Scientist: The target is dTDP-glucose 4,6-dehydratase, with this sequence: MMPMAAFSPRGESRTPWDRVLVTGGAGFLGSHLCTRLLDAGAEVDCLDNLSTGRAEKVAHLAGRPGFRFLERDISEPGCADALTGPYDLVLHLAGPASPAARPERPVQALDAGSLGTRTALAVADRDGARFLLASSPPPNPGARGDVLDEADPVGPHRACAEAVRFAEALVAAHAGAHGSNAGIVRLFAGYGPGMPADDGATPAALIEQALAGRPVTVPGDGSGTHPLCYVDDMVDGVLLVAAGRSVRPVDIGGDEEPTGAEIARLVIELTGSDSPLEFVEDPGDGHVPPRPVTGFAREIFGWLPSVTWQDGLERTVAAFRGRREPFPAPDGETTDGRAGEEWWA

The starting design is a 91-residue minibinder: MDDEDDEEDEEIKRIFKDPEYLEARKELKKEIKERFKKAVEKDPSKEELKKFQEEFEELIEEKIKKRFGKDVSIFFLNWLDKMFFAYRRRR

The two are predicted to dock like this:
Amino acid sequence: MMPMAAFSPRGESRTPWDRVLVTGGAGFLGSHLCTRLLDAGAEVDCLDNLSTGRAEKVAHLAGRPGFRFLERDISEPGCADALTGPYDLVLHLAGPASPAARPERPVQALDAGSLGTRTALAVADRDGARFLLASSPPPNPGARGDVLDEADPVGPHRACAEAVRFAEALVAAHAGAHGSNAGIVRLFAGYGPGMPADDGATPAALIEQALAGRPVTVPGDGSGTHPLCYVDDMVDGVLLVAAGRSVRPVDIGGDEEPTGAEIARLVIELTGSDSPLEFVEDPGDGHVPPRPVTGFAREIFGWLPSVTWQDGLERTVAAFRGRREPFPAPDGETTDGRAGEEWWA
Amino acid sequence: MDDEDDEEDEEIKRIFKDPEYLEARKELKKEIKERFKKAVEKDPSKEELKKFQEEFEELIEEKIKKRFGKDVSIFFLNWLDKMFFAYRRRR
Repeated sequence: MMPMAAFSPRGESRTPWDRVLVTGGAGFLGSHLCTRLLDAGAEVDCLDNLSTGRAEKVAHLAGRPGFRFLERDISEPGCADALTGPYDLVLHLAGPASPAARPERPVQALDAGSLGTRTALAVADRDGARFLLASSPPPNPGARGDVLDEADPVGPHRACAEAVRFAEALVAAHAGAHGSNAGIVRLFAGYGPGMPADDGATPAALIEQALAGRPVTVPGDGSGTHPLCYVDDMVDGVLLVAAGRSVRPVDIGGDEEPTGAEIARLVIELTGSDSPLEFVEDPGDGHVPPRPVTGFAREIFGWLPSVTWQDGLERTVAAFRGRREPFPAPDGETTDGRAGEEWWA
Repeated sequence: MDDEDDEEDEEIKRIFKDPEYLEARKELKKEIKERFKKAVEKDPSKEELKKFQEEFEELIEEKIKKRFGKDVSIFFLNWLDKMFFAYRRRR
């Protein structure tokens, strides 16, 4: 038997997929997934309506063999007709990234979580593809669905929360009814090159403040912890779960818990900024960031996150400066395809 | 600490160290590998390979899922998928 590498998301091994649909592919996570899948030999259809996605995030993929960009809205009637496939994998990322977000266009957020998810599932069913929904965590351990004050249970500001809840429910019901290979990953706070500064993500906001020479602002006394997962590790987790089977949602998120103050101080150091660190009034809503339970991903899917929050932050600052020094790739040297020669062990 | 989410992680770790599980794992992998070797000696079609894979999935359900739960059975289903993927790549 010739030696065969087991699938490794960062290795040289060929993916188990020939053609992949990535909805939301011009977003932060989506652009990294498209790049990684192409580098691993898959063909990729990147679908994005560019409402929050940015064509610049996938510009480096333009002209690569096997990459196709489709500027379409997955929730529009007839979108599936442009998705000719056949696909082996549908990674459905289109939709709100956080249930706490307050969208400018709440009907569009609801459509993405409902009609968009339904269309993506139908495409996967049509082609017999693996389907994986990128979802977000519930606000508290054991709580489902409601991170917001009950005083406003049905207002338009809840659109992202309801969209996320509906998408998960639809995928779960679909998997049960069709016996289909549909699953859910819950992605906790990811960060890295290409993360949007305008979505309120903590590292991006701090980095932009520091690079602009403005005060770097942290809520309260800065003692709150922020489990962060560097984007390369998050992509690894998504692809490992996609390559396996699902019976319940899988958490992918960081195990380290730096405080807001620690993150801010390192950002100031890494940028070389003269920015002062300022502690501002905490909104006081009692919110506790959800913590991932990563044992399922680690033990069952073999997920091995390796980028420390400090190393990931350094890479992220470098990207925000527009500076690109030669770095090791997200590590073909430590996880390349020859590491999989013993795929049965 | 009273974190119910951590209980699922600890249960998986406990099962992976259980001697009863380790023996079942050894026996099941041996049976599947032996039957797989015999099946592929005849150079099966894609349809025949799919049928063999379904048979092994039923065996995993009977020997692992019913005894040790669905989370642990996913580990074996992923192992099975890698075995069939490796065979298909050689062809």

Where do they meet?

Colleague: The binder's helix 1 lies against the target's Val293, Gly295, Phe296, Glu299 and Ile300. Helix 4 runs across target Arg245, Val247 and Arg248 and reaches the target's N-terminal loop. All structures and binding outcomes here are computed, not measured.

Scientist: The first trial is I74D. Binder Ile74, in helix 4, rests against target Arg245, Val247, Ile300 and Phe301. What happens to binding?

Colleague: Predicted binding decreases sharply, and the variant has no reliable placement on the target. The likely reason is that aspartate must shed water to enter this largely hydrophobic patch, which is costly for a charged group. The starting design stays as the parent, the best so far.

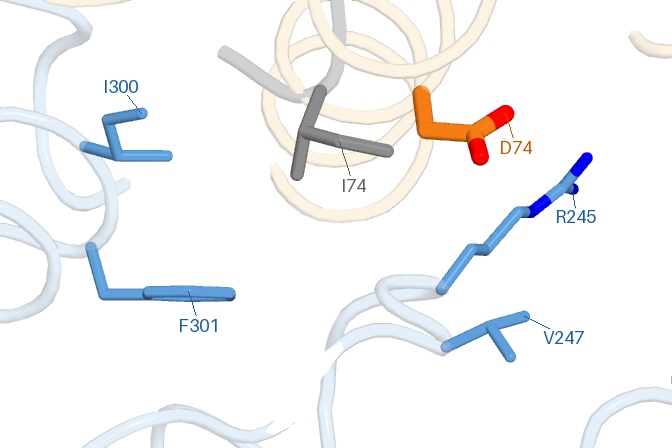
I74D beside target Arg245, Val247, Ile300 and Phe301, with the old side chain gray, the new one orange and target residues blue. Throughout, dashed lines are the polar contacts of just the one model drawn; the text counts only contacts that most of the models share.

Scientist: Binder Lys13, in helix 1, touches target Glu299. In which direction does K13I shift affinity?

Colleague: Downward, by the prediction. Ile13 lies against target Gly295 and Phe296 instead, and the binder shifts, its Asp5 and Asp9 pairing with target Arg186 and Arg248 respectively. A long, positive side chain probably suits the neighbourhood of acidic Glu299 better than a branched hydrocarbon does.

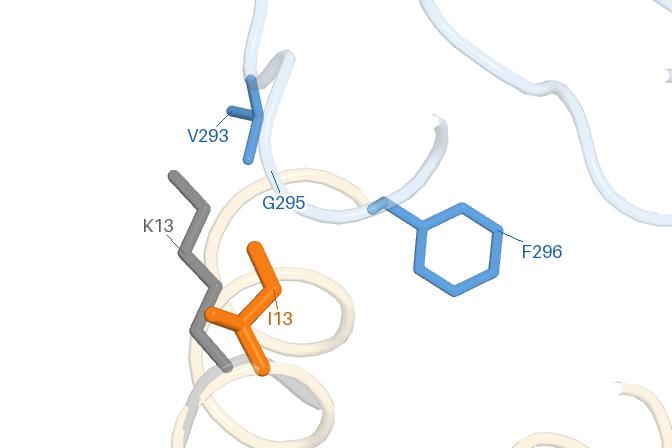
K13I with target Val293, Gly295 and Phe296, the old binder laid onto the new pose.

Scientist: Binder Asp81, in helix 4, forms a salt bridge with target Arg245. Is D81Y an improvement or a regression?

Colleague: A large predicted regression, with no dependable bound arrangement. Tyrosine removes the negative charge facing the arginine and adds a bulky ring, and either could be responsible.

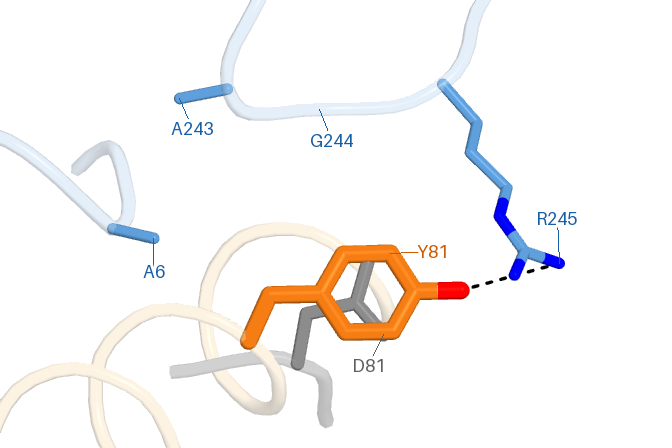
D81Y with target Ala6, Ala243, Gly244 and Arg245.

Scientist: Further along helix 4, Phe85 sits on target Pro16, while Arg90 only grazes target Met2 and Met4. What does F85W+R90T do to binding?

Colleague: Predicted binding stays about the same, so neither substitution is kept. Trp85 spreads over target Arg14, Thr15 and Pro16, and Thr90 makes no lasting contact. Both changes may matter little, or their effects may cancel.

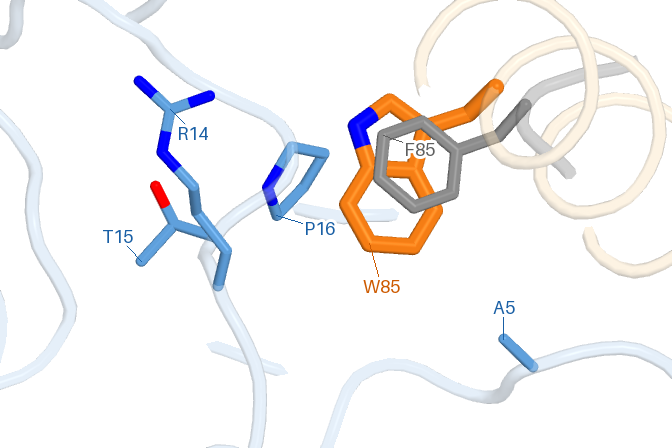
F85W with target Ala5, Arg14, Thr15 and Pro16.

Scientist: Glu8 in helix 1 makes a salt bridge with target Arg248, and Arg89 in helix 4 leans on target Arg14. Which way does E8D+R89I move affinity?

Colleague: Steeply downward in the prediction, and the binder finds no convincing position. Aspartate keeps the charge but has less reach and favors a helix less, while isoleucine replaces a long polar side chain with a branched, greasy one. This trial cannot separate their effects.

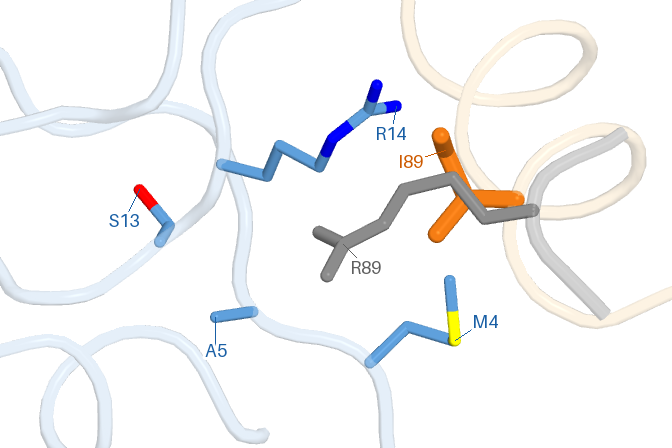
R89I with target Met4, Ala5, Ser13 and Arg14, the variant laid onto the earlier design's pose.

Scientist: Back to binder Ile74, among target Arg245, Val247, Ile300 and Phe301. Is I74M better or worse than the parent?

Colleague: Worse in predicted binding. Met74 retains only Arg245, and the binder moves, its Asn78 reaching target Phe301 while its Ile12 leaves target Ile300. Together with I74D, this suggests that the patch needs isoleucine's compact, branched shape as well as its hydrophobicity.

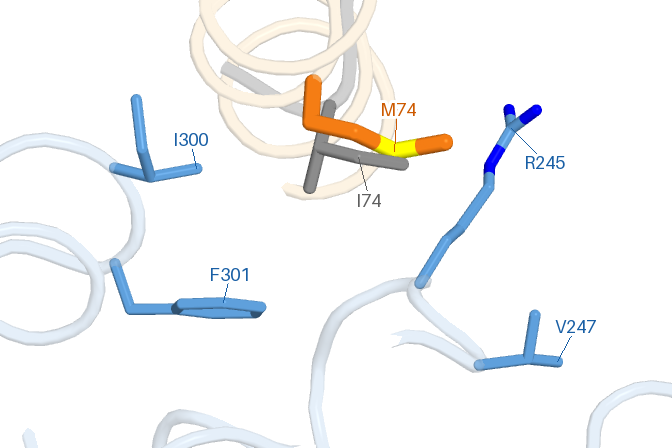
I74M with target Arg245, Val247, Ile300 and Phe301.

Scientist: In helix 4, Asp71 pairs with target Arg248 and touches Phe296, while the binder's Phe85 rests on target Pro16. What happens with D71M+F85I?

Colleague: Binding is expected to decrease. Met71 contacts target Val247, Arg248 and Phe296 without the salt bridge, and Ile85 still meets Pro16. The binder shifts, and its Asp9 trades hydrogen bonds to the target backbone for a salt bridge with Arg248. Losing the charge at 71 is a plausible cause, but so is losing the ring at 85.

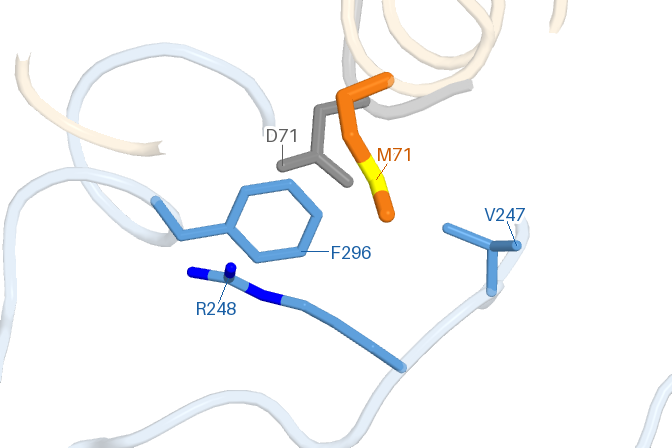
D71M with target Val247, Arg248 and Phe296.

Scientist: Binder Asp9, in helix 1, touches target Val293 and Gly295 and hydrogen-bonds to the backbone of Gly295 and Phe296. Which direction does D9L take affinity?

Colleague: Upward; predicted affinity rises, and this variant becomes the parent. Leu9 lies against Gly295 and Phe296. The hydrogen bonds go, as do the contacts of binder Ile12 with target Glu299 and Ile300, and of binder Asp71 with Phe296. Perhaps those bonds scarcely repay the cost of partly burying a charge, whereas leucine covers the surface without that cost and favors the helix.

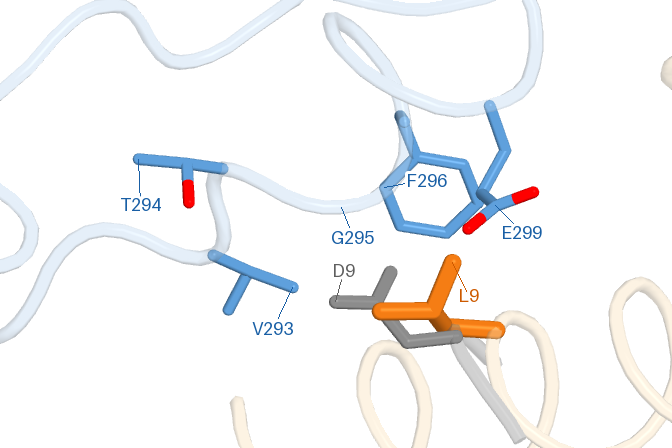
D9L with target Val293, Thr294, Gly295, Phe296 and Glu299.

Scientist: In this parent, Phe85 touches target Thr15 and Pro16. Is F85W alone an improvement or a regression?

Colleague: Neither; it is predicted to bind on par, and Phe85 stays. The larger ring adds target Ala6, Phe7 and Arg14, and binder Asn78 picks up target Gly244. The wider contact brings no evident benefit, possibly because the N-terminal loop is flexible.

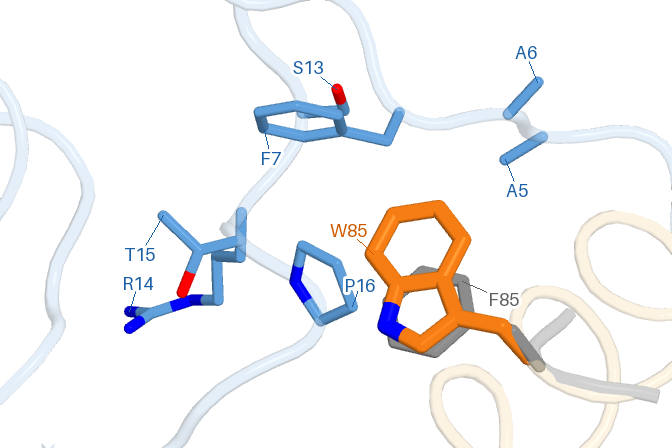
F85W with target Ala6, Phe7, Arg14, Thr15 and Pro16.

Scientist: Binder Glu8 still pairs with target Arg248, and Phe75 in helix 4 contacts target Ile300. What does E8L+F75L do to binding?

Colleague: Predicted binding increases, and both substitutions join D9L in the parent. Leu8 settles against target Phe296, and Leu75 keeps Ile300. Binder Asp71, Ile74 and Asn78 gain packing with target Arg248, Phe301 and Gly244 respectively. Meanwhile binder Asp5 loses a salt bridge to Arg248, and binder Phe16 and Phe85 leave target Ile300 and Thr15.

Nonpolar cover for Phe296 may help, or the smaller residue at 75 may let helix 4 seat better; neither can be credited alone. The Glu8 salt bridge appears dispensable here, so its loss would be a doubtful explanation for E8D+R89I.

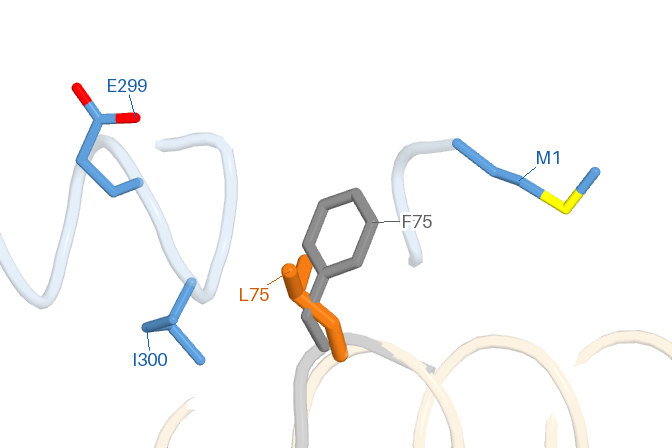
F75L with target Met1, Glu299 and Ile300.

Scientist: Binder Lys29, in helix 2, just brushes target Met1. Which way does K29V shift affinity?

Colleague: Neither way; computed affinity is about the same, and the parent stands. Val29 has no persistent target contact, although the binder's position shifts. The lysine's glancing contact probably contributes little.

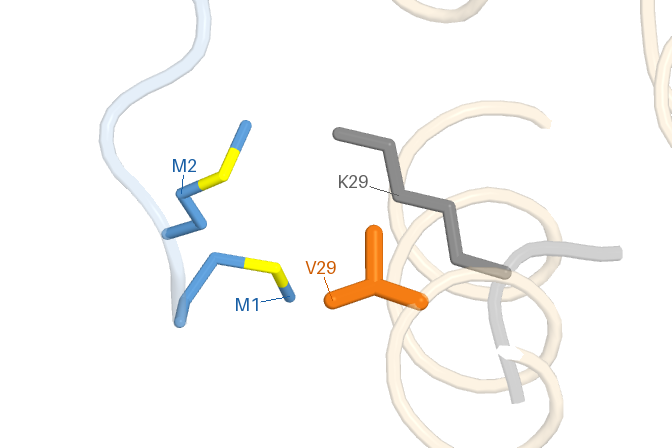
K29V with target Met1 and Met2.

Scientist: K29E reverses the charge of that same lysine beside target Met1. Is it better or worse than the parent?

Colleague: It is predicted to be on par, and is not carried forward. Glu29 only skims target Met1 and Pro3, neither of which has a charged side chain, which may explain the indifference.

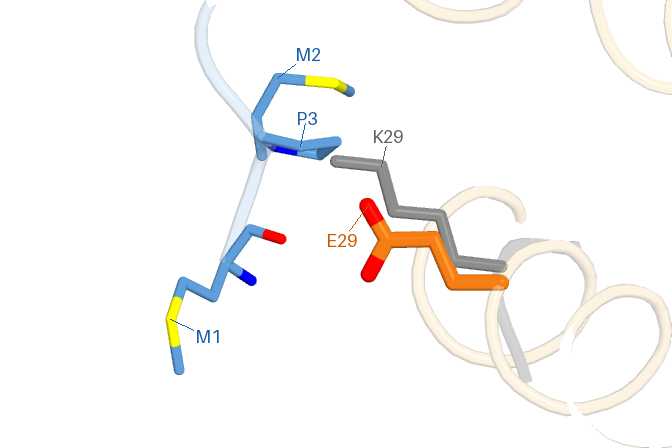
K29E with target Met1, Met2 and Pro3.

Scientist: Asp6 in helix 1 grazes target Val293. Lys70 in helix 4 rests on target Val247, close to the like charge of Arg248. What happens with D6E+K70E?

Colleague: Modelled binding stays put, and so does the parent. Glu6 forms a salt bridge with target Arg291 and lies against Val293, while Glu70 keeps Val247 and removes the repulsion. Both look favorable, so the contacts don't explain the flat result.

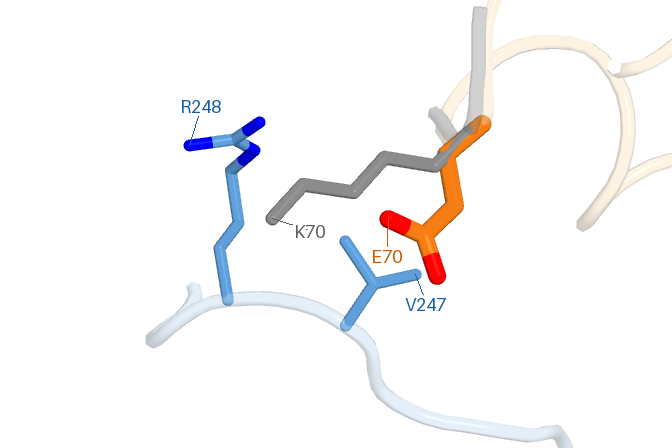
K70E with target Val247 and Arg248.

Scientist: And K29M, replacing the binder lysine that lightly touches target Met1? Does affinity go up or down?

Colleague: It is expected to be about unchanged. Met29 makes only faint contact with target Pro3. With valine, glutamate and methionine all comparable to lysine, this position seems too peripheral to matter much.

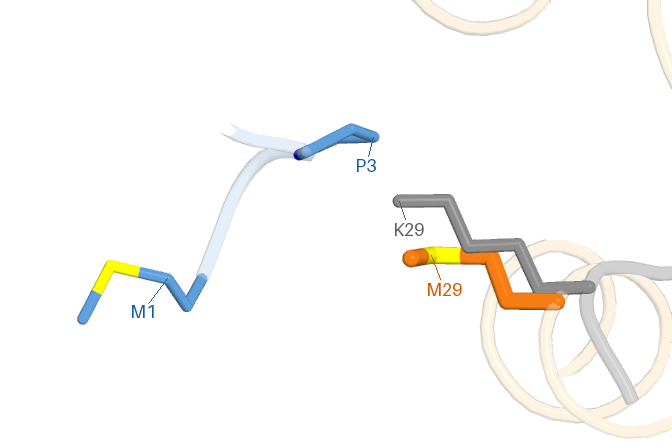
K29M with target Met1 and Pro3.

Scientist: Which design is best overall?

Colleague: The one carrying E8L+D9L+F75L. It is predicted to bind far better than the starting design, with a confidently modelled interface. Its sequence is: MDDEDDELLEEIKRIFKDPEYLEARKELKKEIKERFKKAVEKDPSKEELKKFQEEFEELIEEKIKKRFGKDVSILFLNWLDKMFFAYRRRR

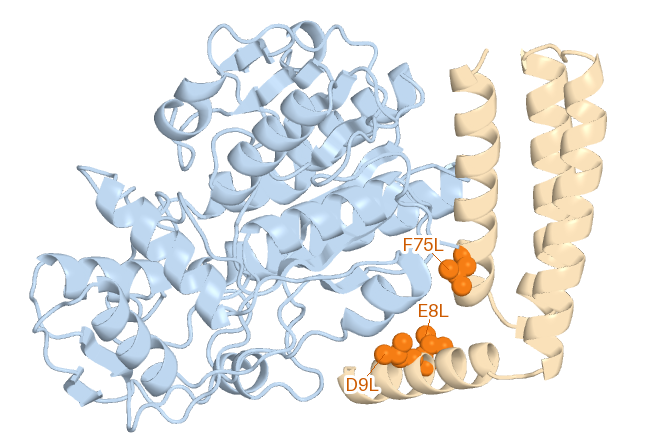
The whole final complex, target pale blue and binder pale orange, with the side chains of E8L, D9L and F75L as orange spheres.

Scientist: So what does this target want from a binder?

Colleague: The predictions favor a hydrophobic centre with acidic residues alongside. Binder position 74 is best as isoleucine, among the residues tried, against target Val247, Ile300 and Phe301. Leucine suits binder position 9 by target Gly295, and leucines at 8 and 75 are favored as a pair, against target Phe296 and Ile300.

Around that centre, the best design keeps Asp81 and Glu57 paired with target Arg245, Asp71 with target Arg248, and Lys13 beside target Glu299. Single substitutions support Asp81 and Lys13, whereas Asp71 is changed only in combination and Glu57 is untested.

The predictions argue against aspartate or methionine at binder position 74, tyrosine at 81 and isoleucine at 13, and against E8D+R89I and D71M+F85I. They show no clear reward for a bigger ring at 85, changes at 29 or extra charge pairing at the rim. They favor well-fitting aliphatic side chains over the target's Gly295 to Phe301 stretch, with the acidic partners of Arg245 left in place.